# Side-chain replacements in a minibinder against a PIN domain protein

The target is a bacterial PIN domain-containing protein: MKILFDINIILDVLLNRKDFVNLSATLLGFVENKRLEGYLCATSLTTIDYLIAKSLNRSQARIEIKKLLTLFQIAEVNHKVLRLSVESEFKDFEDAVQYYSAECLKLNGLVTRNLKDYKTATLPVYSPDELWHIIQTGKYDQGMH

The starting design is a 63-residue minibinder: MPPFFFFRIAARRAAEKYGKKEAEEFLEKQLKLNPDYSPEEVEEARKYFDEYIKEFEEEKKKR

Backbone model:
């Protein structure tokens, strides 16, 4: 199962956003344990580097970016992704770029806390809780297939 | 054994931002939410967490 992670799922963990960190960390653990194939939009990495450097320091930001590159596949942002994004009905350009980077790769879906921002999506969009249940249920069924 | 990278980062940030009690609560919730943690991984995570908190509190005293 190939899932693009909204940048905020990553930031929940790296910045410890108290109300969200536990479920988001569990989903990142599923990527780390290869329960699902995690994807990040290429522009998300540059934003993560900036935000972690501002919050902590540049050295720590580079350690965390290196780890993300080890664990995640990267959804490229090319001219087509940007054209689709700017022409789309998405209200937030960064959300559009994340979405179309996933759609152009034909990923299985996207995980985000902000489902309302993805109402026009044709790929499946999961809340963190929905994705957690899908992966957990799939583990219990693997021995039966 | 998985390196527990995101678990360690989140626990570290919890201790730094909210204190030891909140970091312990994060650990307990993670052990419930992630079915991949074996008994051995649980013990390793607990040992790592205890060592981190000790080091963090010692560094705080040097300030």
């Amino acid at each position: 199962m190939k899932i693009l992670f909204d940048i905020n799922i990553i930031l929940d963990v790296l910045l410890n956003r108290k109300d969200f960190v536990n479920l988001s960390a569990t989903l990142l653990g599923f990527v780390e344990n290869k329960r699902l194939e995690g994807y990040l939009c290429a522009t998300s990495l540059t934003t993560i580097d900036y935000l972690i450097a501002k919050s902590l320091n540049r050295s720590q930001a580079r350690i965390e970016i290196k780890k993300l590159l080890t664990l995640f596949q990267i959804a490229e942002v090319n001219h087509k992704v940007l054209r689709l994004s700017v022409e789309s009905e998405f209200k937030d350009f960064e959300d559009a770029v994340q979405y179309y980077s996933a759609e152009c790769l034909k990923l299985n879906g996207l995980v985000t806390r902000n489902l309302k921002d993805y109402k026009t999506a044709t790929l499946p969009v999961y809340s963190p809780d929905e994705l957690w249940h899908i992966i957990q249920t799939g583990k219990y069924d693997q021995g039966m297939h | 054994m998985p390196p527990f990278f995101f678990f360690r980062i989140a626990a570290r940030r919890a201790a730094e931002k909210y204190g030891k009690k909140e970091a312990e609560e994060f650990l307990e919730k993670q052990l419930k939410l992630n079915p991949d943690y074996s008994p051995e991984e649980v013990e390793e995570a607990r040992k790592y967490f205890d060592e981190y908190i000790k080091e963090f509190e010692e560094e705080k005293k040097k300030r």

None of these binders has been made or assayed, and all structures and binding outcomes are computed.

Binder helix 1 sets Phe6 against the target's Val13, Leu14, Leu28, Leu68, Leu71 and Phe72, with Phe5 and Ile9 alongside. Further on, its Arg13 pairs with target Glu64, while Lys17 and Tyr18 hydrogen-bond to the backbone around target Asn16. Helix 2 lies along the target's Val21 to Thr26, and the following loop reaches target Arg35. Each round is compared with the baseline, the best design so far.

## Aromatic positions in the helices and the N-terminal loop

Round 1. With F26Y, the predicted hold of the binder on the target is essentially unchanged. Phe26, in helix 2, packs against the target's Val21, Asn22 and Ala25, whereas tyrosine keeps only Asn22. The site seems to tolerate a hydroxyl on the ring without rewarding it, and Phe26 stays.

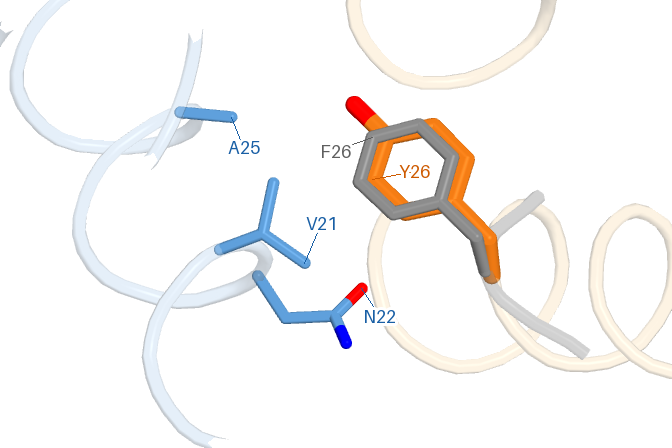
F26Y beside target Val21, Asn22 and Ala25, with the old side chain in gray, the new one in orange and target residues in blue. Each close-up shows one of several predicted models, with close polar atoms joined by dashes; a bond that most other predictions lack is treated as absent in the text.

Round 2. Relative to the baseline, F5V weakens the computed association. Phe5, in helix 1, lies against the target's Glu64 and Lys67 and makes a backbone hydrogen bond with Glu32. The valine variant cannot be placed reliably, so lost reach from the shorter side chain is only a plausible explanation.

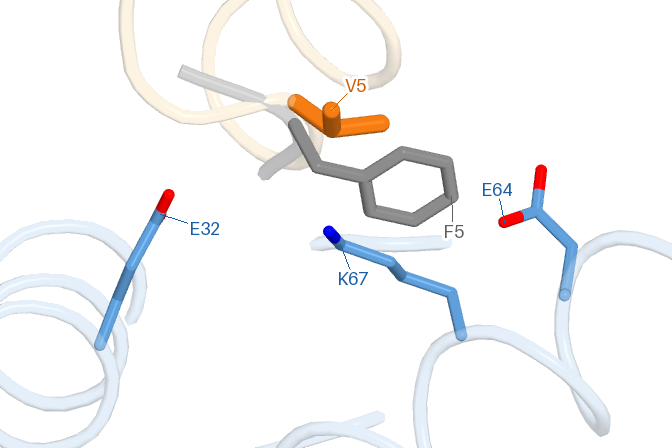
F5V with target Glu32, Glu64 and Lys67.

Round 3. Introduced into this binder, F4H is a large improvement for predicted binding. Phe4, in the N-terminal loop, only grazes target Glu32, while histidine packs against it and hydrogen-bonds to target Asn33. A polar ring may suit this polar edge better. F4H joins the baseline.

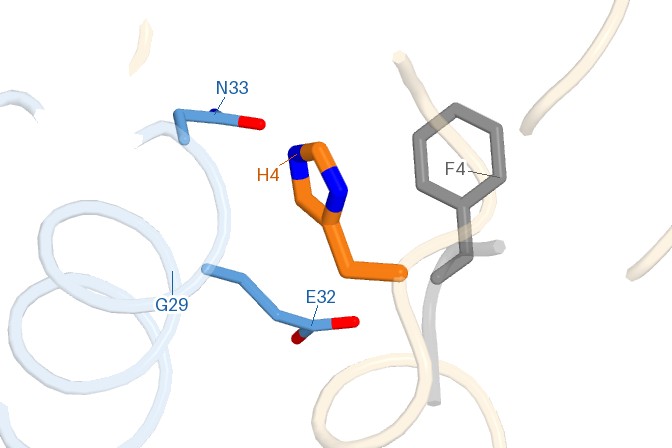
F4H with target Gly29, Glu32 and Asn33.

## Helix 2, its adjoining loop and position 9

Round 4. With L33S, the modelled hold loosens sharply. Leu33 of helix 2 sits among the target's Asn22, Leu23, Thr26 and Trp132, with backbone hydrogen bonds to Trp132 and Gln136. No dependable pose emerges for the serine variant, perhaps because a small polar side chain cannot fill that space.

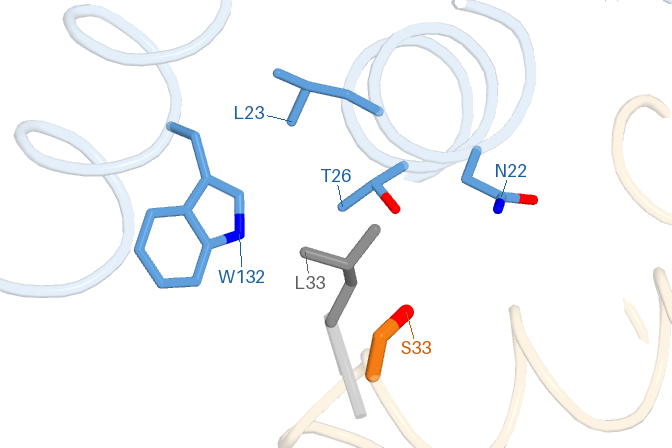
L33S with target Asn22, Leu23, Thr26 and Trp132.

Round 5. I9M leaves the predicted association about where the baseline has it. Methionine preserves the contact that Ile9 of helix 1 makes with target Leu14 and also reaches target Glu64. Either nonpolar side chain appears adequate, and Ile9 is retained.

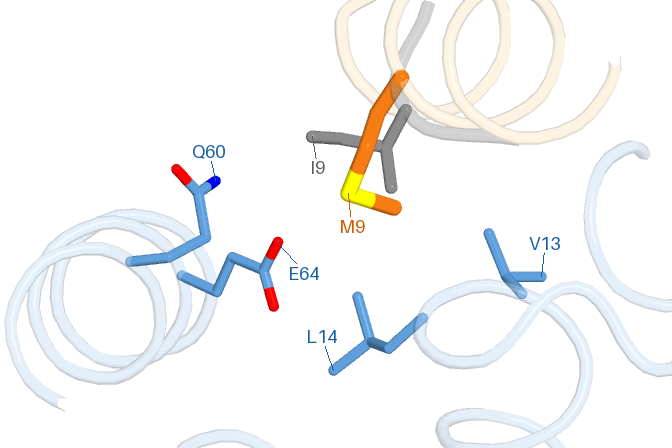
I9M with target Val13, Leu14, Gln60 and Glu64.

Round 6. N34S is a setback for computed binding. Asn34, in the loop after helix 2, brushes the target's Thr26 and Phe30, and serine brushes only Thr26. Such faint contacts explain little, although neighboring binder Leu33 also loses its backbone hydrogen bond to target Gln136.

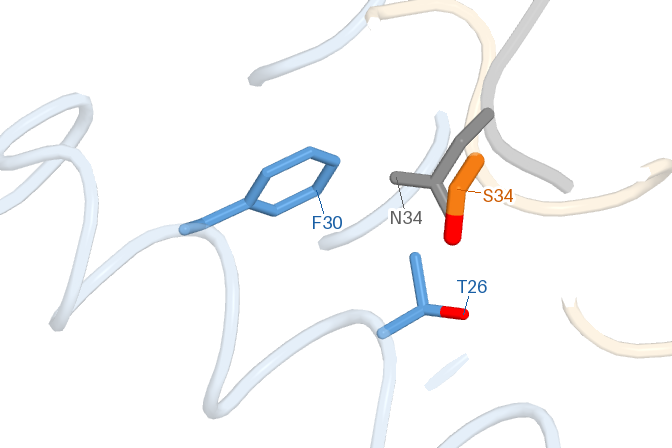
N34S with target Thr26 and Phe30.

Round 7. With K29N, the predicted hold tightens greatly. Lysine and asparagine at this helix 2 position both pack against target Asn22, so the local contacts do not explain the gain. Elsewhere, binder Ile9 reaches target Glu64 and binder Met1 forms a backbone hydrogen bond with target Asn33, while His4 loses its contacts from round 3. The baseline now carries F4H+K29N.

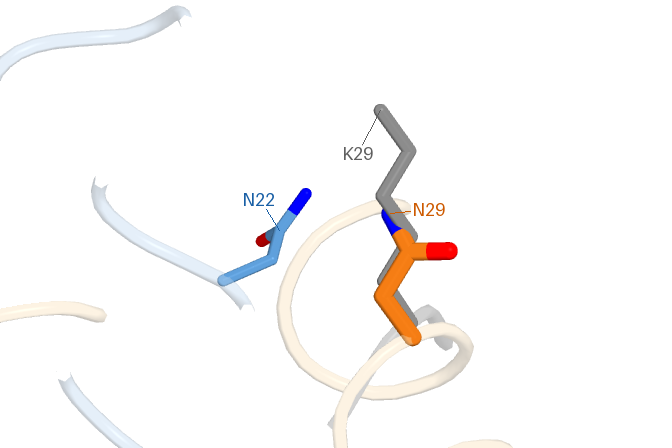
K29N with target Asn22.

Round 8. Relative to this baseline, N29Q does not appreciably alter the modelled association. Glutamine also rests on target Asn22. Since both amides fare similarly despite their different lengths, a neutral side chain may simply suit the spot better than charged lysine. Asn29 stays.

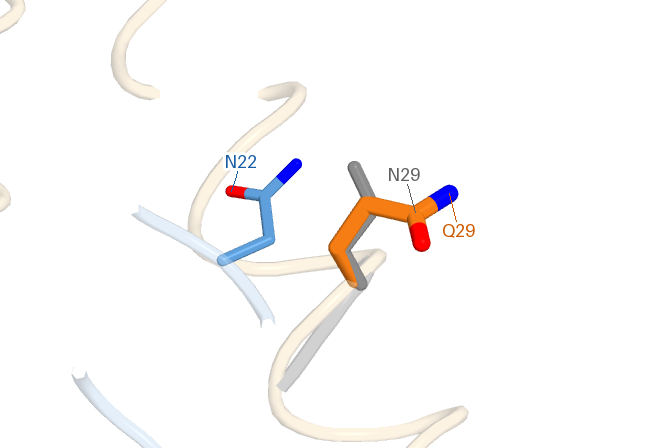
N29Q with target Asn22.

## Helix 1 and the binder's loops

Round 9. In this binder, Y18R is a setback for predicted binding. Tyr18 of helix 1 hydrogen-bonds to the backbone of target Asn16 and packs against target Lys18. Arginine still meets both residues but puts a positive charge beside the lysine, which is probably unfavorable. Binder Lys17 also loses its bond to the Asn16 backbone.

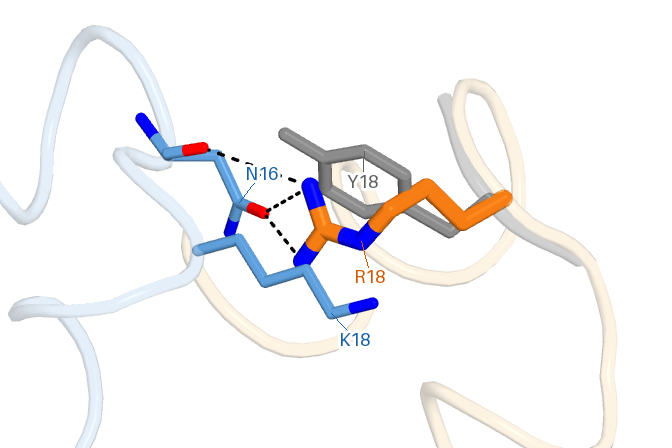
Y18R with target Asn16 and Lys18.

Round 10. With D36N, the computed hold loosens. Asp36, in the loop after helix 2, forms a salt bridge with target Arg35, whereas asparagine hydrogen-bonds to target Gln136. The neutral bond apparently does not make up for the charge pair.

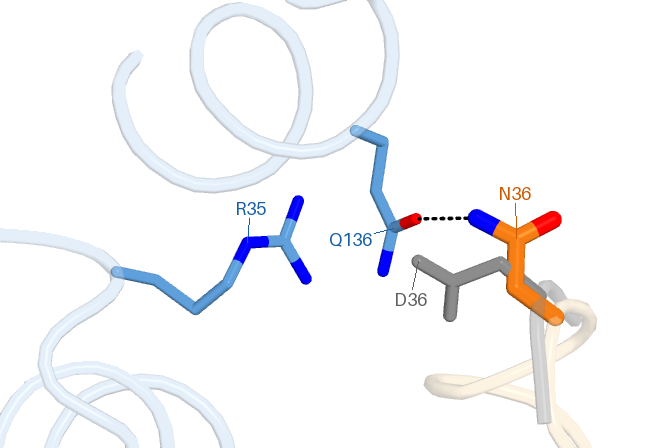
D36N with target Arg35 and Gln136.

Round 11. Against the baseline, P3D weakens the predicted association. Pro3 has no lasting contact with the target, and aspartate only skims target Glu32. Repulsion between the acids or a more flexible N-terminal loop could be responsible, but the contacts do not settle it.

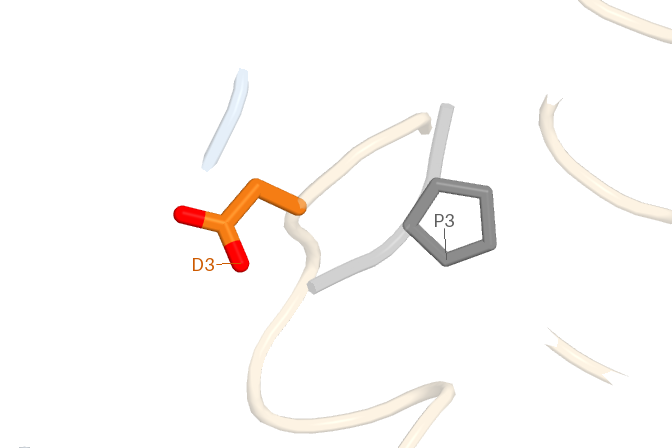
P3D, with the old binder superimposed on the new pose and no target residue near enough to draw.

Round 12. R13H is a step back for modelled binding. Arg13 of helix 1 hydrogen-bonds to the backbone of target Leu14, packs against Asn16 and forms a salt bridge with Glu64. Histidine retains only the Asn16 packing, probably because it is too short and too weakly charged to link the other partners.

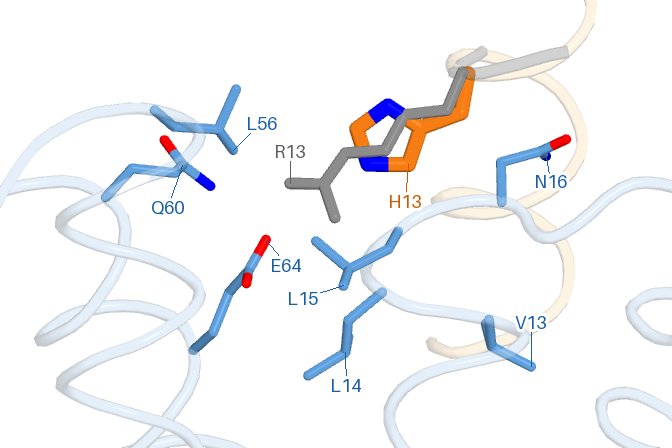
R13H with nearby target residues, including Leu14, Asn16 and Glu64.

Round 13. With I9K, the predicted hold loosens greatly. Lysine gains a salt bridge with target Glu64 but gives up isoleucine's packing on target Leu14. Methionine kept that packing and was tolerated, which suggests that nonpolar cover for Leu14 matters more than another charge pair.

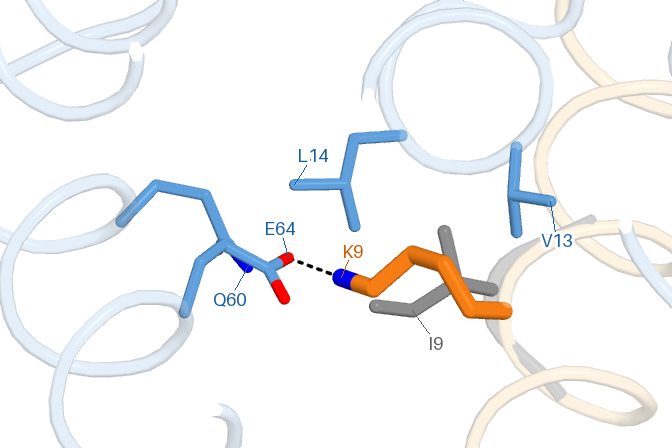
I9K with target Val13, Leu14, Gln60 and Glu64.

Round 14. Compared with the baseline, A14E greatly weakens the computed association. Ala14 of helix 1 lightly touches target Asn16, while glutamate hydrogen-bonds to it and forms a salt bridge with target Lys18. However, binder Ala10 and Tyr18 both lose their hydrogen bonds to Asn16. The larger side chain may crowd the target loop and spoil its fit along the helix.

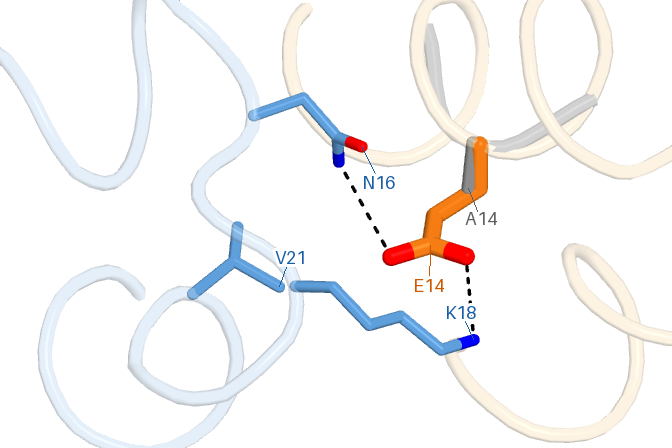
A14E with target Asn16, Lys18 and Val21.

## Position 26 and the N-terminal residues

Round 15. Introduced here, F26I is a major setback for predicted binding. Phenylalanine's packing on the target's Val21, Asn22 and Ala25 dwindles to glancing contact with Val21 and Asn22, and binder Ala10 and Tyr18 again lose their bonds to target Asn16. Because tyrosine was tolerated, the site seems to need a ring's size and shape, and hydrophobicity alone is not enough.

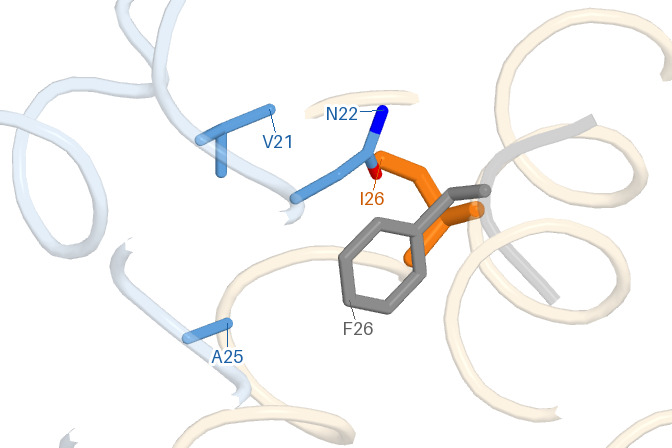
F26I with target Val21, Asn22 and Ala25.

Round 16. With P2T, the modelled hold loosens. Pro2 grazes target Asn33, and threonine makes no persistent contact. Binder Met1 loses its backbone bond to Asn33, while His4 regains a bond to that residue. As at position 3, proline may help shape the loop, though the contacts leave the cause unclear.

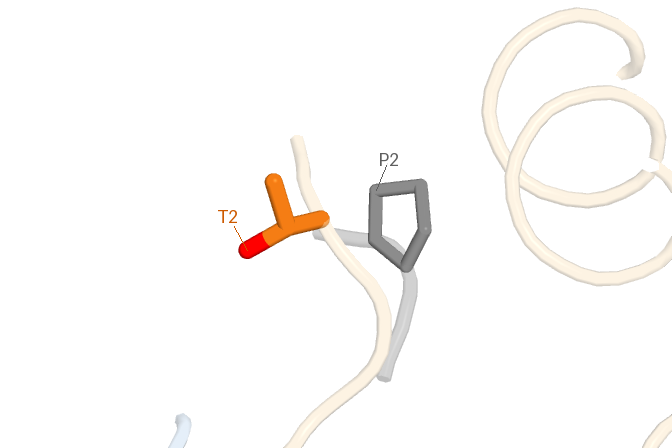
P2T, with the old binder overlaid on the new pose and no target residue near enough to draw.

Round 17. Relative to the baseline, M1V leaves the predicted association much the same. Both residues hydrogen-bond to target Asn33 through the backbone, which probably explains why the side chain matters little. Met1 stays.

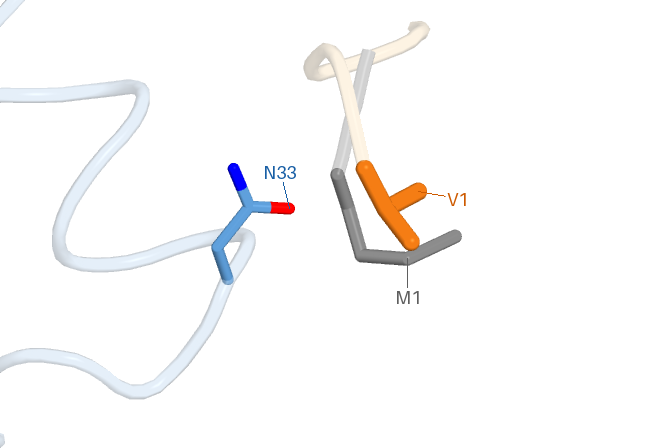
M1V with target Asn33.

## What the target wants from a binder

The best design carries F4H+K29N and is predicted to bind far better than the start, with a confidently modelled interface.

Its sequence is: MPPHFFFRIAARRAAEKYGKKEAEEFLENQLKLNPDYSPEEVEEARKYFDEYIKEFEEEKKKR

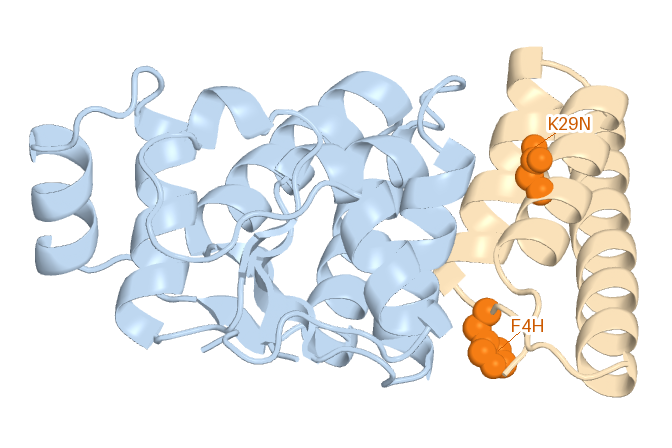
The final complex, with the target in pale blue, the binder in pale orange and side chains that differ from the start as orange spheres.

The predictions favor substantial nonpolar side chains on both binder helices: phenylalanine at position 5, isoleucine or methionine at 9 against target Leu14, an aromatic ring at 26 by target Asn22, and leucine at 33 against target Leu23 and Trp132. Binder Phe6 covers the main hydrophobic patch, although no round replaces it.

Among polar contacts, they favor binder Arg13 opposite target Glu64, Asp36 opposite target Arg35, and Tyr18 at the target's Asn16 loop, with a small residue at binder position 14 to leave room. Histidine at 4 and a neutral amide at 29 are also favored, though the final contacts do not show why.

The predictions argue against shrinking the packing residues, replacing Pro2, Pro3 or Asn34, and adding charge at binder positions 9, 14 or 18. On this surface, a new salt bridge is not expected to help if it costs existing packing or backbone hydrogen bonds.